# Designing a nanobody against a KEOPS Pcc1-like subunit

The target is the KEOPS complex Pcc1-like subunit from unclassified Candidatus Nanohaloarchaea.

Target sequence: MKSEVKIETRQPESLKQILDQSLETSGPVKHRLTQNKESVTVNTETETLGQLRGCTDTVFRLATLSKKILER

Starting nanobody, numbered sequentially rather than by an antibody scheme: QVQLVESGGGMVQPGGSLRLSCAASGFNFKDYDLSWVRRAPGKGPEWVSTILSRSGIKNYADSVKGRFTISRDNAKNTLYLQMNSLKPEDTALYYCAALSVSSDFEHWGQGTQVTVSS

This is the structural model for those sequences.
């Protein structure tokens, strides 16, 4: 099961750094982050749809926090 | 009136321990994701740790994993950071932050100073 979340940001390097540290990989859950010029893309892979839903929600919440930190 | 008030900072020798507290009022504390963020002298903000409101999932910066423990007590509206094995590079002003999952509201405290030196 896979999701892809693209997060637009003026600080892609810093956002990726925070997300790389804050997103856990455990057992079947894998995250892969790609930095672009004005965005970070998070690819999440899980075994079940329920896992994917929970992990993708965590991506949204941590990305929101990270953007708020970087805007201060 | 929304408030976040950090406490528990101070001066400590390397290898020592401190426990930070963040007392919250004026909002539905249990419905917020809570974080610690620090700012070292001459540097930008650095994320330290987050505890999610519903799942209770805890996440840590690589620089503090195994040494710091985040926790929350919803009955007391208080966020904690247990800091063990402190290093000079942990010296910073530590802020708590609360982020509403559903409405994008954010609240920040004023910070408590942690100084780790011989």
């Amino acid at each position: 099961m896979k999701s892809e979340v693209k997060i637009e940001t003026r600080q892609p390097e810093s956002l990726k750094q925070i997300l790389d540290q804050s997103l856990e990989t455990s057992g079947p859950v894998k995250h892969r982050l790609t930095q672009n010029k004005e965005s970070v893309t998070v690819n999440t892979e899980t075994e079940t749809l329920g896992q994917l839903r929970g992990c993708t929600d965590t991506v949204f919440r941590l990305a929101t926090l990270s953007k708020k930190i970087l805007e201060r | 009136q929304v408030q976040l008030v950090e406490s528990g900072g101070g001066m400590v020798q390397p290898g020592g321990s401190l426990r930070l507290s963040c007392a919250a009022s004026g909002f539905n504390f249990k419905d917020y994701d809570l974080s610690w963020v620090r700012r070292a002298p001459g540097k930008g903000p650095e994320w330290v740790s987050t505890i999610l409101s519903r799942s209770g999932i805890k996440n840590y910066a690589d620089s503090v994993k195994g040494r710091f423990t985040i926790s929350r007590d919803n009955a007391k509206n208080t966020l904690y950071l247990q800091m063990n094995s402190l290093k000079p590079e942990d010296t910073a002003l530590y802020y708590c932050a609360a982020l509403s999952v559903s409405s994008d509201f954010e609240h920040w405290g004023q910070g408590t100073q942690v100084t780790v030196s011989s």

Every structure and outcome here is a computed prediction, and none has been checked by experiment.

## 1. Positions 53 and 101

What happens when the binder has arginine in place of Ser53 in CDR2 and phenylalanine in place of Val101 in CDR3?

Result: The pair is predicted to destabilize the complex greatly. Ser53 originally hydrogen-bonds to target Arg61, and Val101 rests against it. The variant cannot be placed reliably, so its contacts offer no explanation.

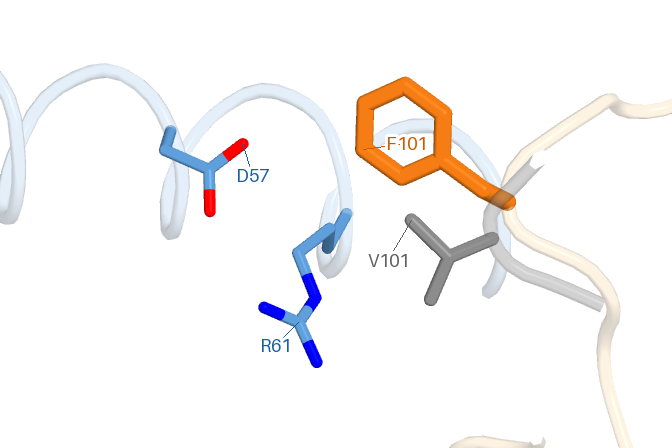
Phenylalanine in place of Val101, overlaid on the earlier pose near target Asp57 and Arg61, with the old side chain gray, the new one orange and target residues blue. The close-ups each come from a single predicted structure, whose polar contacts are dashed; the text goes by what most predictions agree on, which may be fewer bonds.

## 2. Positions 33 and 52

How about glutamine in place of Asp33 in CDR1, with tryptophan in place of Leu52 in CDR2?

Result: Strong destabilization is predicted, with no dependable pose. Neutral glutamine cannot keep Asp33's salt bridge to target Arg61, and tryptophan may crowd the spot where Leu52 meets that arginine. Either swap could be responsible.

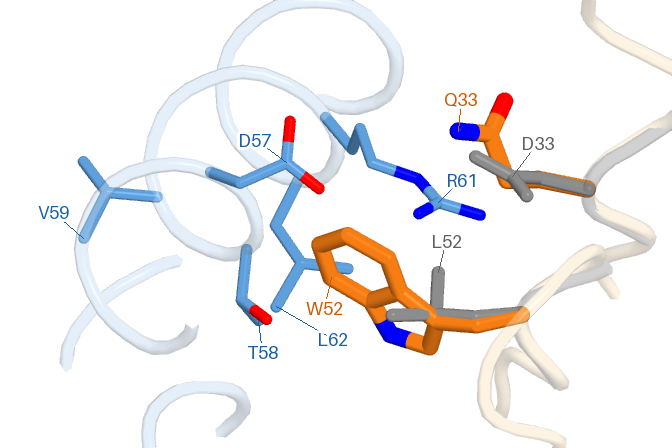
Glutamine in place of Asp33 and tryptophan in place of Leu52, overlaid on the earlier pose near target Thr58, Arg61 and Leu62.

## 3. Positions 59 and 102

What follows from histidine in place of Asn59 in CDR2 and aspartate in place of Ser102 in CDR3?

Result: This variant is predicted to stabilize the complex and becomes the running best. His59 keeps the hydrogen bond to target Ser22's backbone, and its ring also reaches target Leu62. Binder Ser53 adds a backbone hydrogen bond to target Arg61. Position 102 makes no lasting contact either way, so histidine is the likelier contributor.

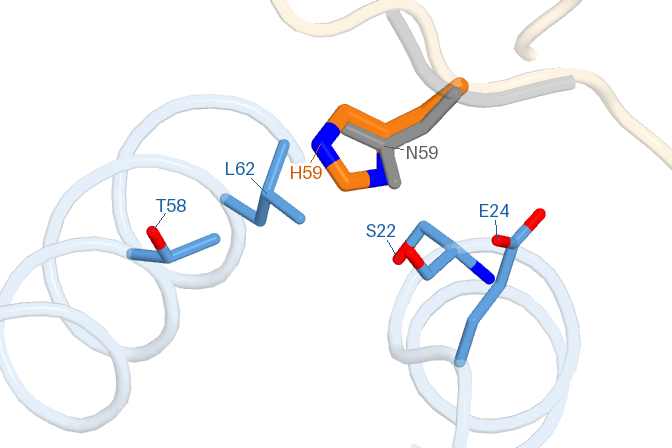
Histidine in place of Asn59, beside target Ser22 and Leu62.

## 4. Position 99

What does phenylalanine in place of Leu99 do in CDR3?

Result: The swap is predicted to stabilize the complex and is carried forward. Leucine touches target Thr64, Leu65 and Lys68, while phenylalanine trades Thr64 for Ile69. The ring probably suits this greasy helical patch, although binder Ser35 and Thr50 lose packing contacts.

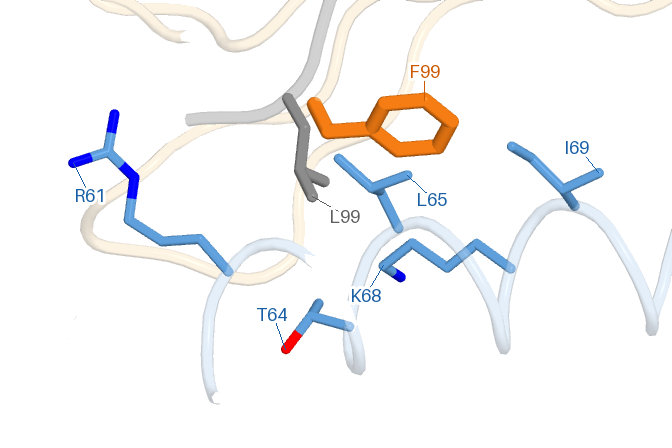
Phenylalanine in place of Leu99, near target Leu65, Lys68 and Ile69.

## 5. Positions 53 and 99

And threonine in place of Ser53, together with tryptophan in place of Phe99?

Result: The prediction is a much less stable complex. Thr53 loses serine's hydrogen bonds to target Arg61. Trp99 gains target Arg61 and Thr64 but leaves Ile69, as does binder Trp108. The larger ring may displace useful packing, though its effect cannot be separated from threonine's.

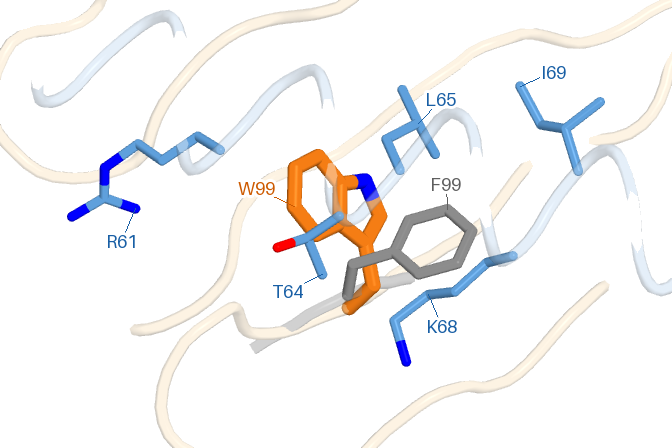
Tryptophan in place of Phe99, near target Arg61, Thr64, Leu65, Lys68 and Ile69.

## 6. Positions 101 and 105

How does CDR3 take leucine in place of Val101 and serine in place of Phe105?

Result: Together they are predicted to stabilize the complex, and both join the running best. Valine touches only target Arg61, whereas the longer leucine also reaches Phe60 and Thr64, plausibly burying more surface. Position 105 goes from no stable contact to grazing target Lys68. Binder Lys65 gains a hydrogen bond to target Gln21's backbone, while binder Ser53 loses its bonds to target Arg61.

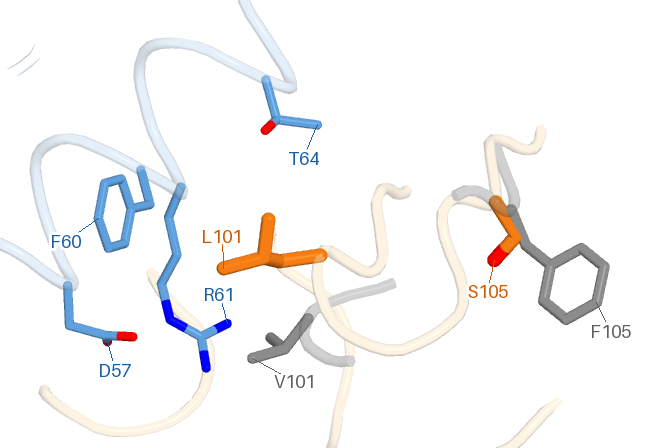
Leucine in place of Val101 and serine in place of Phe105, with target Phe60, Arg61 and Thr64.

## 7. Position 105

What comes of arginine in place of Ser105?

Result: Predicted stability is about the same, so serine stays. Serine only brushes target Lys68, and arginine finds no steady partner, suggesting that this position contributes little directly.

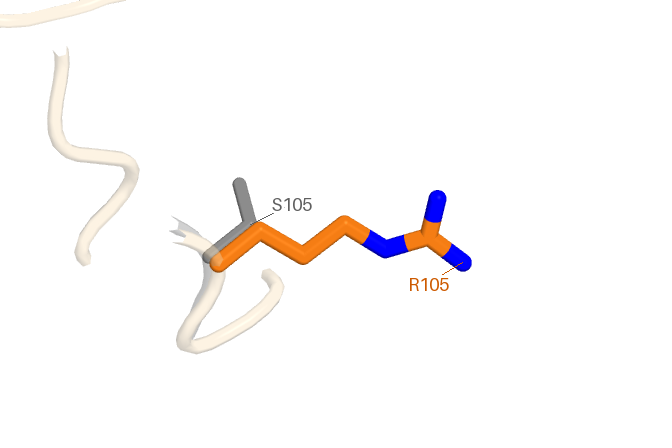
Arginine in place of Ser105, with no target residue near enough to draw.

## 8. Position 35

How does tyrosine in place of Ser35 fare in CDR1?

Result: It is predicted to destabilize the complex severely. Serine just skims target Leu65 and Ile69. Tyrosine presses against that leucine, but binder Phe99 loses contact with both residues. The bulky ring seems to compete for space that Phe99 already uses.

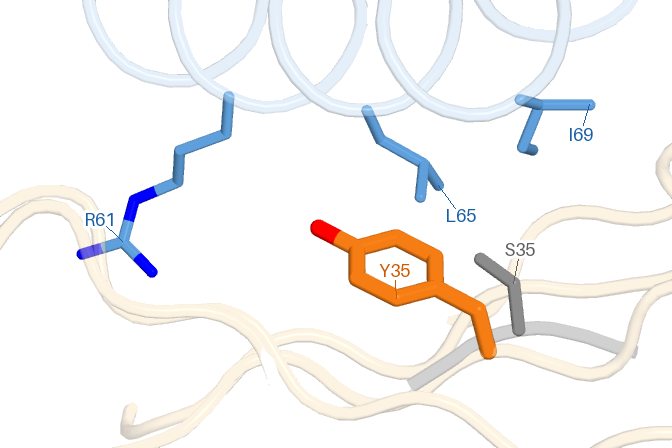
Tyrosine in place of Ser35, near target Arg61, Leu65 and Ile69.

## 9. Positions 99 and 104

What if CDR3 carries glutamate in place of Phe99 and leucine in place of Asp104?

Result: A large loss of stability is predicted, and no trustworthy pose emerges. In the running best, Phe99 covers target Leu65, Lys68 and Ile69, and Asp104 forms a salt bridge with that lysine. Putting charge on a nonpolar patch and removing an ion pair could both be costly.

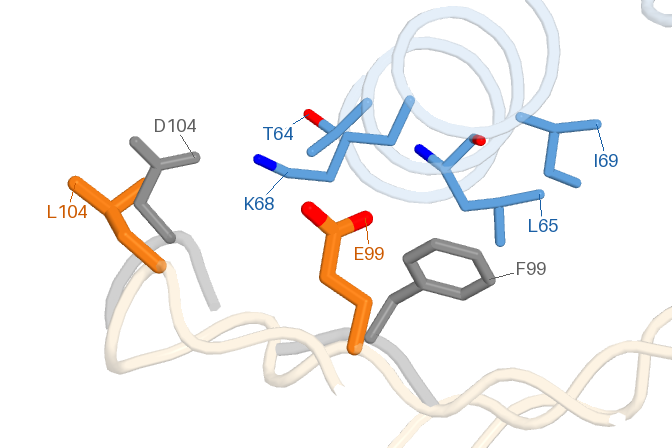
Glutamate in place of Phe99 and leucine in place of Asp104, overlaid on the earlier pose near target Leu65, Lys68 and Ile69.

## 10. Positions 35 and 52

What about isoleucine in place of both Ser35 and Leu52?

Result: These swaps are predicted to destabilize the complex greatly. Ile35 settles against target Leu65 and Ile69, and position 52 shifts from target Thr58 to Arg61. Meanwhile, binder Phe99 loses target Ile69, Leu101 loses target Phe60, and Asp104 loses its salt bridge. The new packing apparently comes at CDR3's expense.

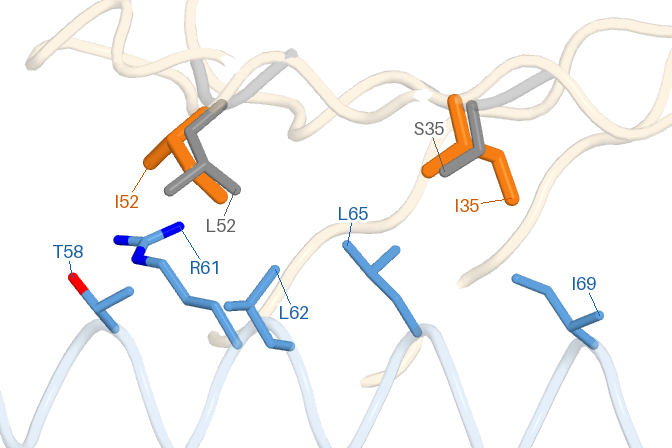
Isoleucine in place of Ser35 and Leu52, near target Thr58, Arg61, Leu65 and Ile69.

## 11. Positions 33 and 35

Where do asparagine in place of Asp33 and glycine in place of Ser35 lead?

Result: The complex is predicted to be far less stable, and its pose is uncertain. Asparagine resembles aspartate but lacks the charge that pairs with target Arg61. Glycine removes a side chain that hardly meets the target and may loosen the backbone. Neither effect is isolated.

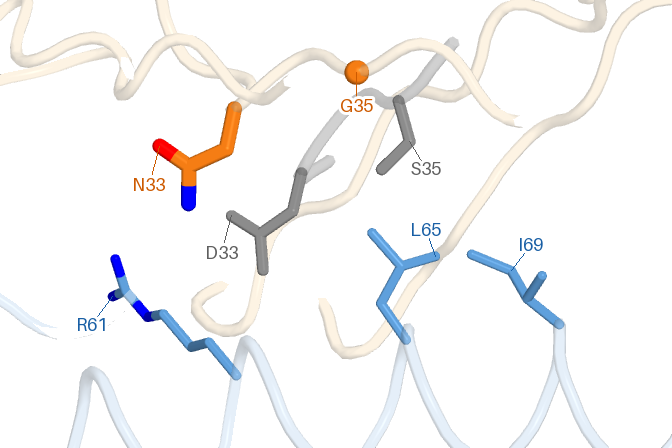
Asparagine in place of Asp33 and glycine in place of Ser35, near target Arg61, Leu65 and Ile69.

## 12. Position 53

What does arginine in place of Ser53 do alone?

Result: It leaves predicted stability essentially unchanged and is not kept. Serine now only grazes target Arg61. Arginine lies against it, bringing like charges together, but binder Arg54 ceases to do so, perhaps evening things out. This points toward Phe101 as the trouble in variant 1, although the surrounding sequence has since changed.

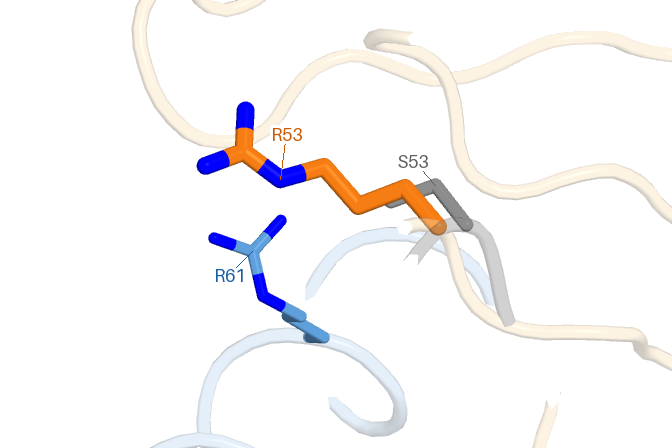
Arginine in place of Ser53, beside target Arg61.

## 13. Positions 33 and 59

How does the binder respond to glutamate in place of Asp33 and asparagine in place of His59?

Result: The combination is predicted to destabilize the complex. Glu33 keeps the salt bridge to target Arg61 but loses the packing against it. Asn59 keeps the hydrogen bond to target Ser22 but loses target Leu62. Preserving polar bonds is seemingly not enough without the fit around them.

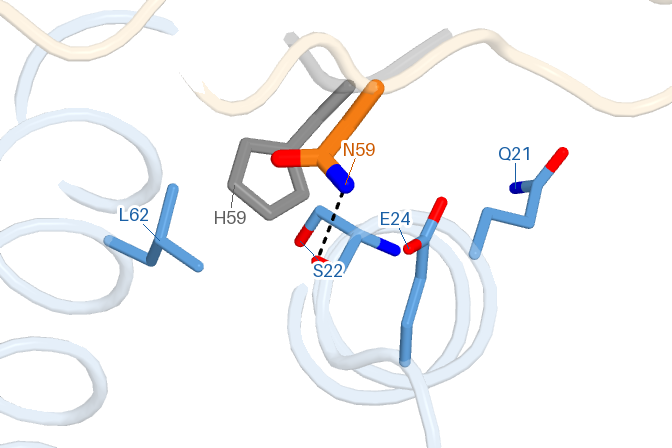
Asparagine in place of His59, near target Gln21, Ser22 and Leu62.

## 14. Positions 35 and 59

What of methionine in place of Ser35, with serine in place of His59?

Result: Predicted stability falls. Ser59 still touches target Ser22 but gives up both the hydrogen bond and target Leu62. Met35 leans on target Leu65 and Ile69, while binder Phe99 loses Ile69, as it does with the other enlargements of position 35.

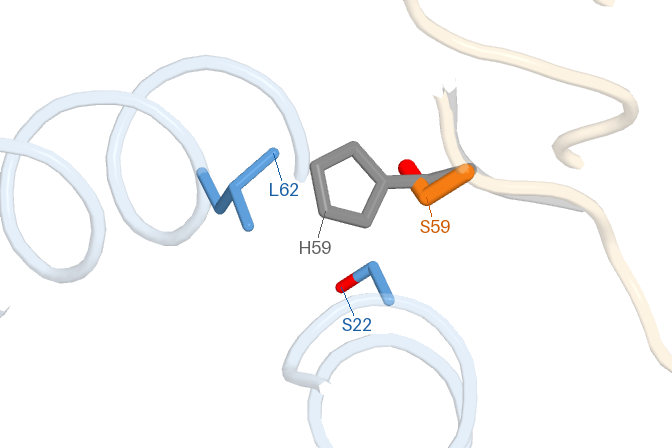
Serine in place of His59, beside target Ser22 and Leu62.

## 15. Position 99

What is the effect of tyrosine in place of Phe99?

Result: That one added hydroxyl is predicted to destabilize the complex sharply. The ring keeps target Lys68 but leaves Leu65 and Ile69 for Thr64, and binder Leu101 loses target Phe60 and Thr64. A polar group is costly to bury, which may drive the rearrangement.

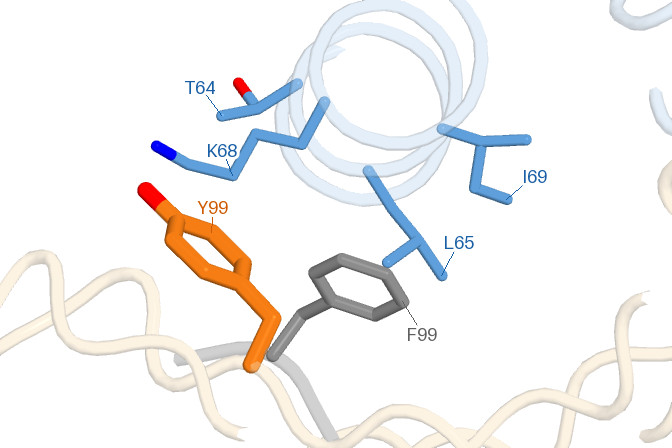
Tyrosine in place of Phe99, near target Thr64, Leu65, Lys68 and Ile69.

## 16. Positions 54 and 106

What happens with glutamate in place of Arg54 in CDR2 and aspartate in place of Glu106 in CDR3?

Result: The pair is predicted neither to stabilize nor to destabilize the complex appreciably, so the running best stands. Asp106 preserves the packing and salt bridge with target Lys68. Glu54 removes a positive charge near target Arg61 but scarcely reaches it. The contacts do not explain why this relief brings no gain.

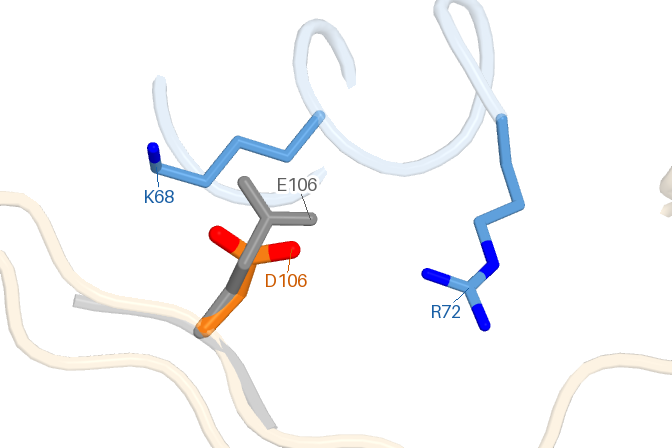
Aspartate in place of Glu106, near target Lys68 and Arg72.

## 17. Positions 33 and 54

And glutamate in place of Asp33, this time with threonine in place of Arg54?

Result: This variant is predicted to destabilize the complex. Glu33 retains its packing and salt bridge with target Arg61 and adds target Leu65, while Thr54 sits clear of the target. These contacts show no obvious defect, but both variants with Glu33 fare worse, hinting that the shorter acid fits better.

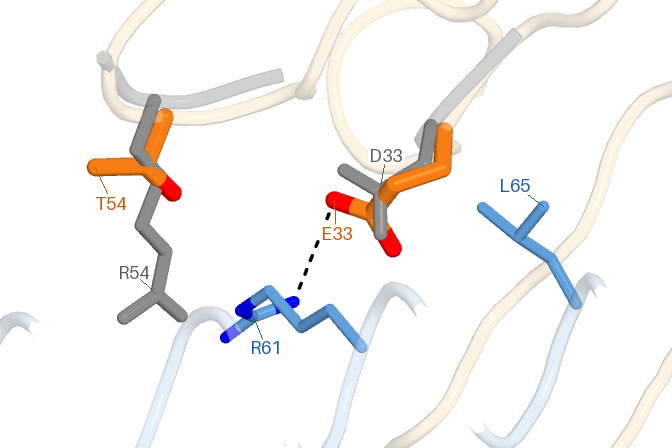
Glutamate in place of Asp33 and threonine in place of Arg54, with target Arg61 and Leu65.

## 18. Positions 59 and 106

How do leucine in place of His59 and asparagine in place of Glu106 turn out?

Result: They are predicted to destabilize the complex greatly. Leu59 touches target Gln21 and Ser22 but loses the backbone hydrogen bond and target Leu62. Asn106 reduces the salt bridge with target Lys68 to a hydrogen bond. Binder Asp62 and Lys65 also release target Gln21, so several losses may add up.

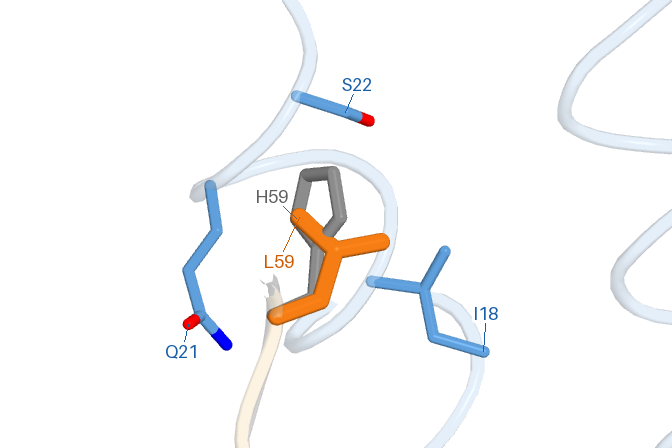
Leucine in place of His59, with the old binder overlaid on the new pose near target Ile18, Gln21 and Ser22.

## What this target wants from a binder

The overall best is variant 6, which carries His59, Phe99, Leu101, Asp102 and Ser105. It is predicted to form a far more stable complex than the starting nanobody, with a confidently modelled interface.

Final sequence: QVQLVESGGGMVQPGGSLRLSCAASGFNFKDYDLSWVRRAPGKGPEWVSTILSRSGIKHYADSVKGRFTISRDNAKNTLYLQMNSLKPEDTALYYCAAFSLDSDSEHWGQGTQVTVSS

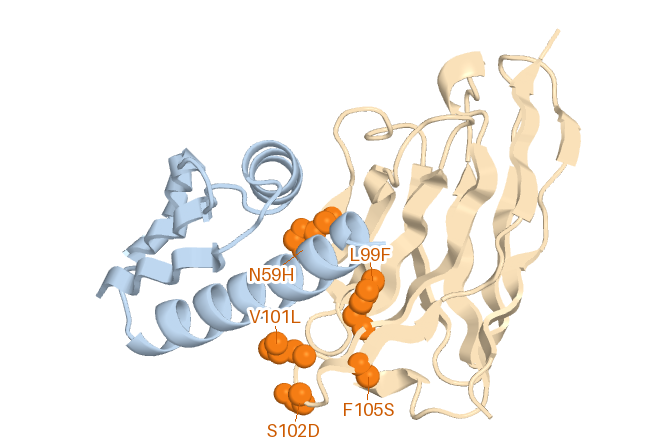
The whole final complex, with the target pale blue, the binder pale orange and side chains that differ from the start as orange spheres.

The predictions favor well-fitted nonpolar side chains on the target's helical face. Binder position 99 does best with phenylalanine against target Leu65, Lys68 and Ile69, and position 101 appears to suit leucine against target Phe60, Arg61 and Thr64. The binder's framework residues Val37, Pro45, Trp47 and Trp108 complete the packing around target Ile69.

Around that core, the predictions favor acids facing the target's positive charges: binder Asp33 for target Arg61, and Asp104 plus an acid at 106 for target Lys68. Histidine at binder position 59 offers both a hydrogen bond to target Ser22's backbone and contact with target Leu62. Binder positions 53, 54 and 105 tolerate some variation.

The predictions argue against enlarging binder Ser35, putting polar or larger groups at 99, and neutralizing the interface acids, though much of that evidence comes from paired swaps. Above all, they disfavor new contacts that displace CDR3's existing packing.